Interviewer: The target is a methyltransferase type 11 domain-containing protein.

Its sequence: MDQDYDLDAAYEIDGPEDARKLYGQWAETYDDSFGSDWGYIAPREIARIYREEANGNEPVLDIGAGTGLLAEHLNGMTLDAIDITPEMLEVAARKGLYRTRIVGDLLAPLALEENSYGGVISCGTFTHGHVGPDCFAELLRVTWPGALFVCGTIPAVLDGAGFGSALAKLVAEGRITPVSFREIGIYDKDHHDHSADKGLVMVFRTL

The starting minibinder: MKTFDELLEQAGGFSDEQREEMEEGREAFFNNPSPETEDAFETVRDIVEENPDDPEVKRRAILQFIEYLKFKIRLKR

Designer: Every structure and binding change here is a computational prediction, not an observation.

Interviewer: The first design is F71V/L75Y. Binder Phe71 rests on target Phe181, and binder Leu75 on target Pro155 and Leu200. What happens?

Designer: The pair is predicted to be helpful and becomes the current lead. Valine reaches target Leu200 as well as Phe181, while tyrosine adds a hydrogen bond to target Glu183. Either could explain the gain.

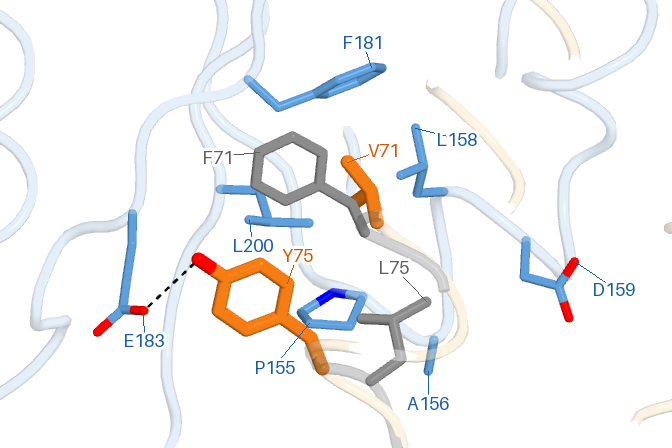
F71V/L75Y by target Pro155, Phe181, Glu183 and Leu200, with old side chains gray, new ones orange and target residues blue. Throughout, dashed lines are the polar contacts of just the one model drawn; the discussion ignores those that don't recur across predictions.

Interviewer: What about E36A/E67M? The first glutamate sits near the like-charged target Asp159, the second against target Phe181.

Designer: It is predicted to be harmless, without a gain, so the current lead stays. Both replacements keep the same neighbors, suggesting that merely removing these charges achieves little.

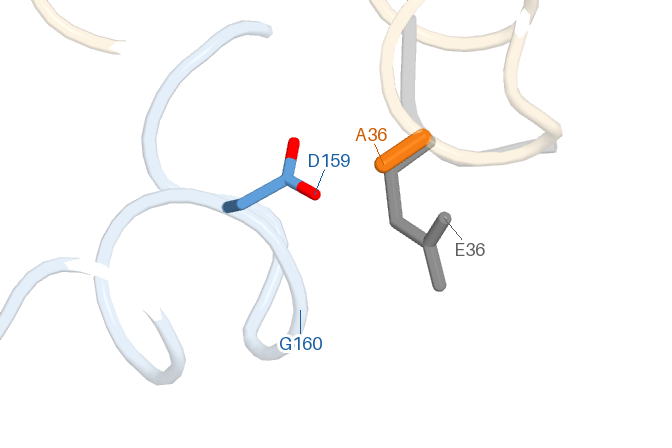
E36A beside target Asp159 and Gly160.

Interviewer: And D39H/Y75I? The aspartate grazes target Ser165, while the tyrosine contacts target Pro155, Glu183 and Leu200.

Designer: Also harmless in the prediction, and not kept. Histidine stays peripheral. Isoleucine loses target Glu183 but retains the other packing, so that hydrogen bond may be dispensable.

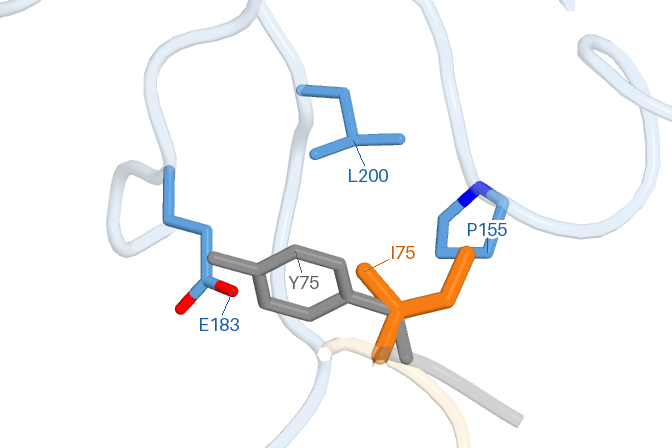
Y75I with target Pro155, Glu183 and Leu200.

Interviewer: Next is I47W/Q64M. Binder Ile47 touches target Lys169 and Ala172. Binder Gln64 nestles among target Leu167, Ala168 and Val171, hydrogen-bonding to the backbone of target Val179.

Designer: That is predicted to be very harmful. Methionine cannot make that bond, tryptophan shifts toward target Glu173, and binder Thr43 lets go of target Ser165. Added bulk and the lost backbone bond may both contribute.

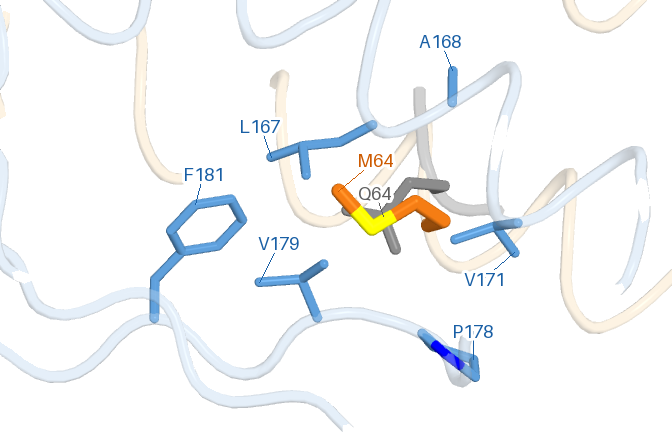
Q64M among target Leu167, Val171, Val179 and Phe181.

Interviewer: How about Y68D/Y75N? Binder Tyr68 hydrogen-bonds to target Asp159 and covers target Gly164, while binder Tyr75 spans target Pro155, Glu183 and Leu200.

Designer: The swaps are predicted to be harmful. Aspartate touches only target Phe181, and asparagine only target Pro155. These short polar side chains probably cannot cover the surface the rings do.

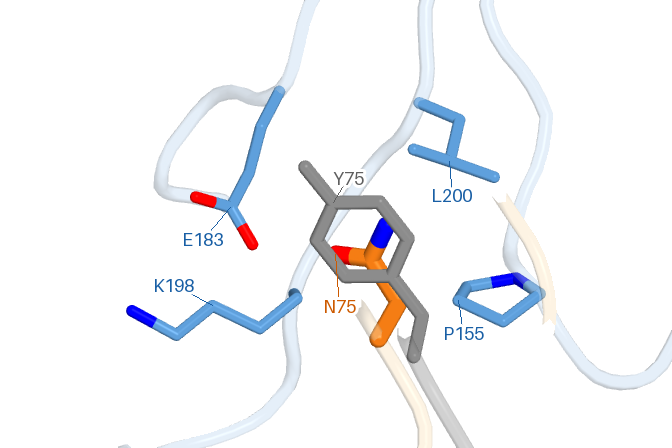
Y75N near target Pro155, Glu183 and Leu200.

Interviewer: Then K70R/V71F? Binder Lys70 has no lasting target contact, and binder Val71 meets target Phe181 and Leu200.

Designer: This design is predicted to be harmful. Arginine makes no stable contact either, and the restored phenylalanine keeps target Leu200 but loses Phe181. The rigid ring may fit poorly, though neither swap is isolated.

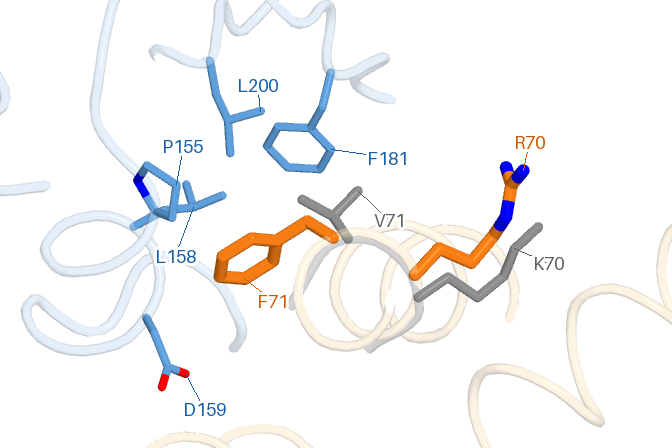
K70R/V71F with target Leu158, Phe181 and Leu200.

Interviewer: What does V57I/A61G do? The valine leans on target Ala172, and the alanine only brushes target Ala168 and Ala172.

Designer: It is predicted to be neutral, leaving the current lead in place. Isoleucine still meets target Ala172 and glycine stays marginal. Binder Thr43 loses its hydrogen bond to target Ser165, apparently at little cost.

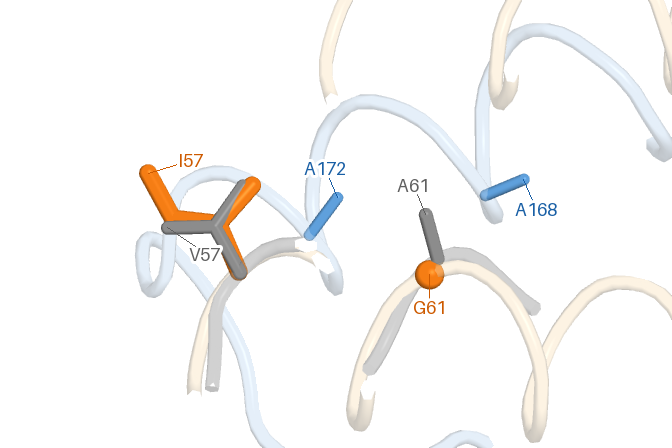
V57I/A61G facing target Ala168 and Ala172.

Interviewer: E36T/E67R revisits the glutamates beside target Asp159 and Phe181. How does it fare?

Designer: It is predicted to be helpful, and both swaps join the current lead. Threonine hydrogen-bonds to target Asp159, and arginine to the backbone of target Val179. Since alanine and methionine bring no gain here, the new bonds probably matter more than shedding negative charge.

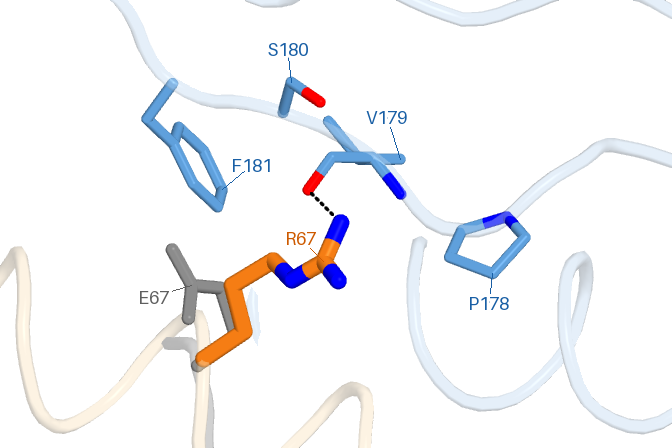
E67R alongside target Val179 and Phe181.

Interviewer: And A40L/Y75R? The alanine lies against target Gly164, the tyrosine against target Pro155, Glu183 and Leu200.

Designer: Together they are predicted to be very harmful. Arginine retains only target Pro155, while leucine extends to target Ser165. Lost packing at one site and crowding at the other are both plausible causes.

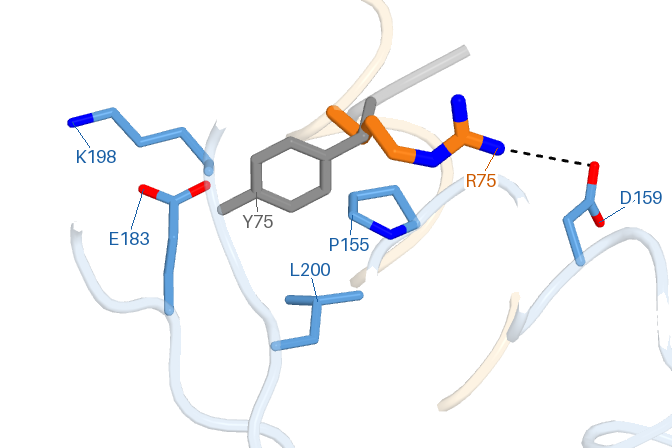
Y75R with target Pro155, Glu183 and Leu200.

Interviewer: K58M/K76I replaces two lysines, neither in consistent contact with the target. Does that matter?

Designer: The change is predicted to be helpful, and both swaps are carried forward. From the binder's terminal loop, isoleucine settles against target Pro155 and Asp159. Methionine stays off the interface, so the added packing is the likelier explanation, though unproven.

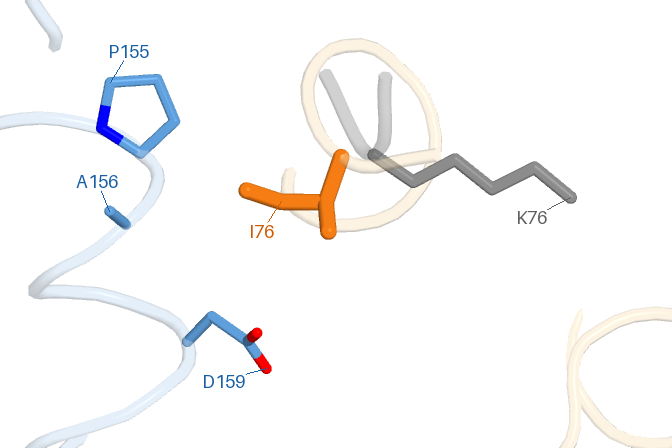
K76I by target Pro155, Ala156 and Asp159.

Interviewer: What about D39V/K72Q? Binder Asp39 skims target Ser165, and binder Lys72 forms a salt bridge with target Asp159.

Designer: That pair is predicted to be harmful. Valine remains at the fringe, and glutamine touches target Asp159 without pairing with its charge. The missing salt bridge is the probable cost.

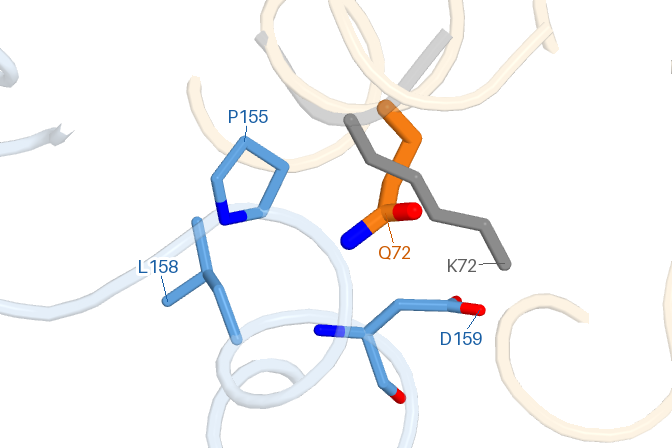
K72Q near target Pro155, Leu158 and Asp159.

Interviewer: In I47L/R67F, the original isoleucine contacts target Lys169 and Ala172, and the arginine bonds to the backbone of target Val179. The result?

Designer: Predicted to be harmless, but not adopted. Leucine preserves the packing, while phenylalanine hardly reaches the target. That suggests the arginine's backbone bond is not essential.

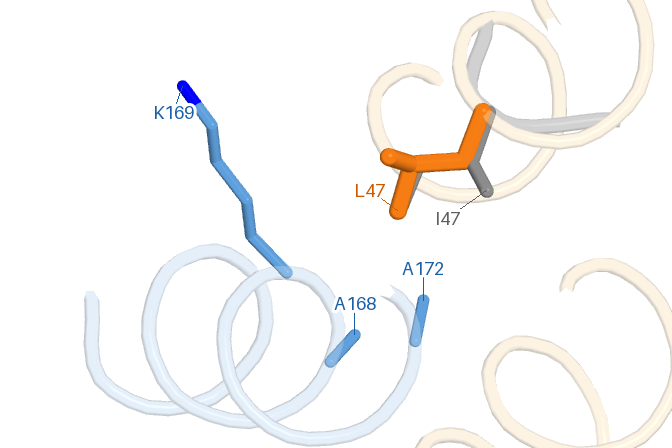
I47L against target Ala168, Lys169 and Ala172.

Interviewer: And T36N/Q64W? The threonine hydrogen-bonds to target Asp159, the glutamine to the backbone of target Val179.

Designer: The predicted effect is harmful. Both bonds disappear, and binder Val71 loses target Leu200. Tryptophan bonds to the backbone of target Gly164 instead, which apparently does not compensate.

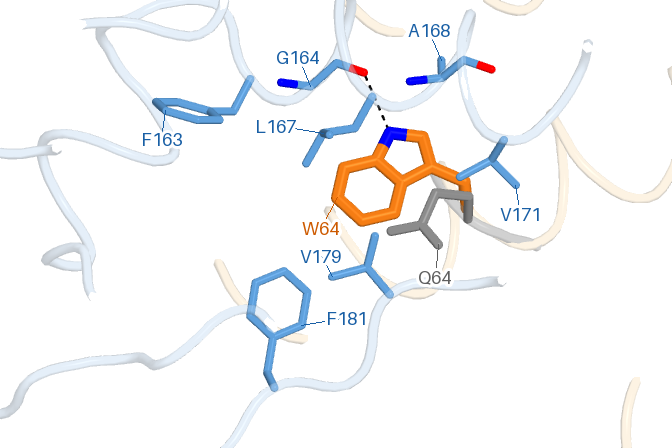
Q64W among target Gly164, Leu167, Val179 and Phe181.

Interviewer: How about R60K/Q64M? Binder Arg60 hydrogen-bonds to the target backbone at Val171 and Ala172, as binder Gln64 does at target Val179.

Designer: It is predicted to be harmful. Lysine merely touches target Val171, and methionine packs broadly, but the backbone bonds are gone. Extra nonpolar contact seems a poor substitute for them.

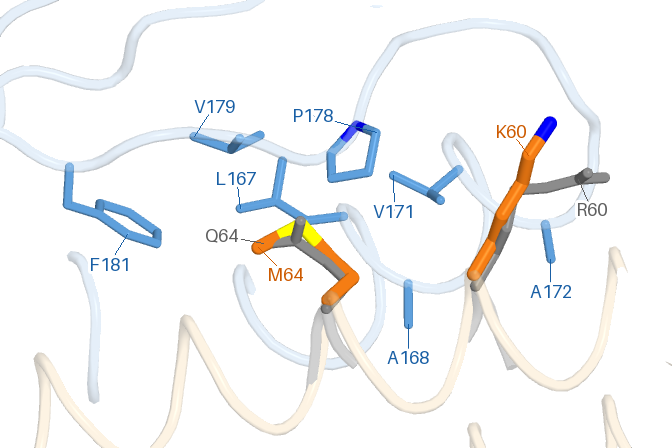
R60K/Q64M with target Val171, Ala172 and Val179.

Interviewer: Q64D/R67K changes both residues that bond to the backbone of target Val179. What follows?

Designer: This is predicted to be very harmful. No reliable binding arrangement emerges, so there are no new contacts to interpret. Aspartate may be unsuitable because it is shorter, charged and lacks glutamine's hydrogen-bond donor.

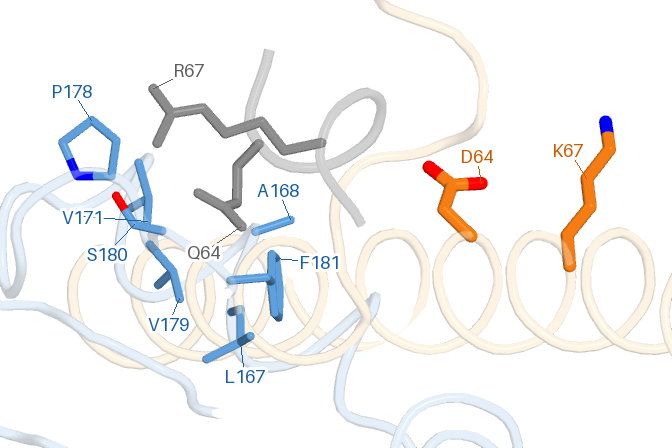
Q64D/R67K overlaid on the earlier pose, near target Leu167, Val179 and Phe181.

Interviewer: And Q64K/Y68L? Alongside that same glutamine, it replaces binder Tyr68, which now bonds to the target backbone at Leu158 and Asp159 and covers target Gly164.

Designer: Very harmful too, by prediction, and the binder's placement is again uncertain. Putting a charge among nonpolar neighbors while removing the tyrosine's hydroxyl could be responsible, but no contacts confirm that.

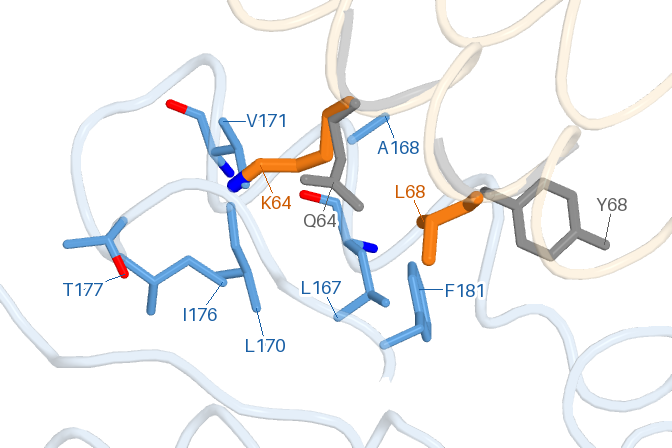
Q64K/Y68L overlaid on the earlier pose, near target Leu167, Val171 and Phe181.

Interviewer: What does R67Y/V71R do? The arginine bonds to target Val179, and the valine sits on target Phe181 and Leu200.

Designer: It is predicted to be harmless, and the current lead stands. Tyrosine touches target Pro178. The new arginine keeps valine's partners and bonds to the backbone of target Phe181, so a long, flexible side chain seems tolerable there.

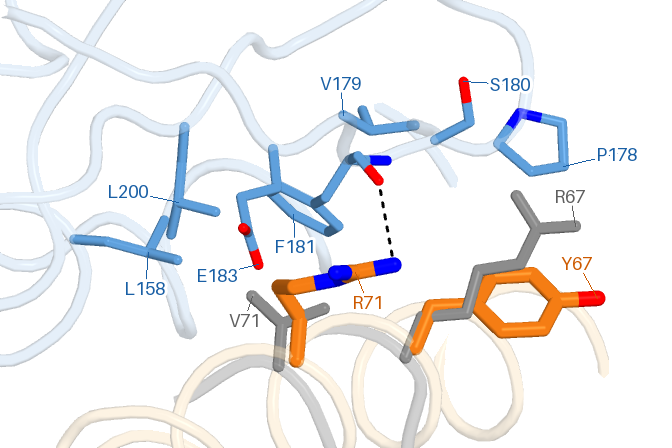
R67Y/V71R beside target Pro178, Phe181 and Leu200.

Interviewer: Which design is best overall?

Designer: The one carrying E36T/K58M/E67R/F71V/L75Y/K76I. It is predicted to bind far better than the start, with a confidently modelled interface.

Its sequence: MKTFDELLEQAGGFSDEQREEMEEGREAFFNNPSPTTEDAFETVRDIVEENPDDPEVMRRAILQFIRYLKVKIRYIR

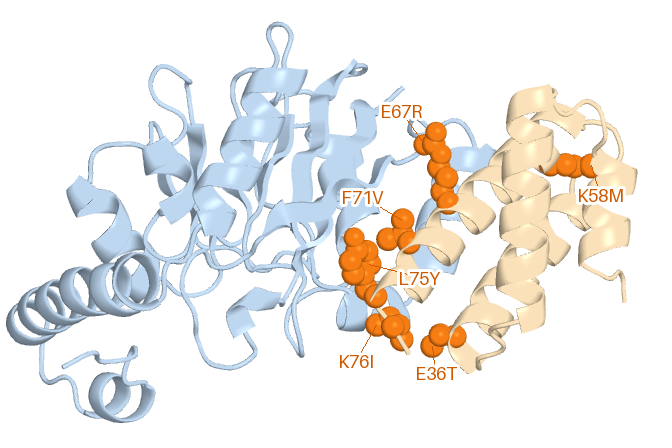
The final complex, with the target pale blue, the binder pale orange and changed side chains as orange spheres.

Interviewer: So what does this target want from a binder?

Designer: The predictions favor hydrogen bonds to its exposed backbone, surrounded by close packing. Binder Arg60, Gln64 and Tyr68 supply those bonds. Every design replacing Gln64 fares worse, although paired swaps leave individual roles as inferences. Around target Asp159, the preference is for a positive partner and a small hydrogen-bond donor, as in binder Lys72 and Thr36.

For packing, the favored binder residues are isoleucine or leucine at 47, valine at 71 with arginine tolerated, tyrosine or isoleucine at 75, and isoleucine at 76. Position 67 accepts varied side chains. The predictions argue against extra bulk at 40 and 47, phenylalanine at 71, losing the charge at 72, aspartate or leucine at 68, and asparagine or arginine at 75.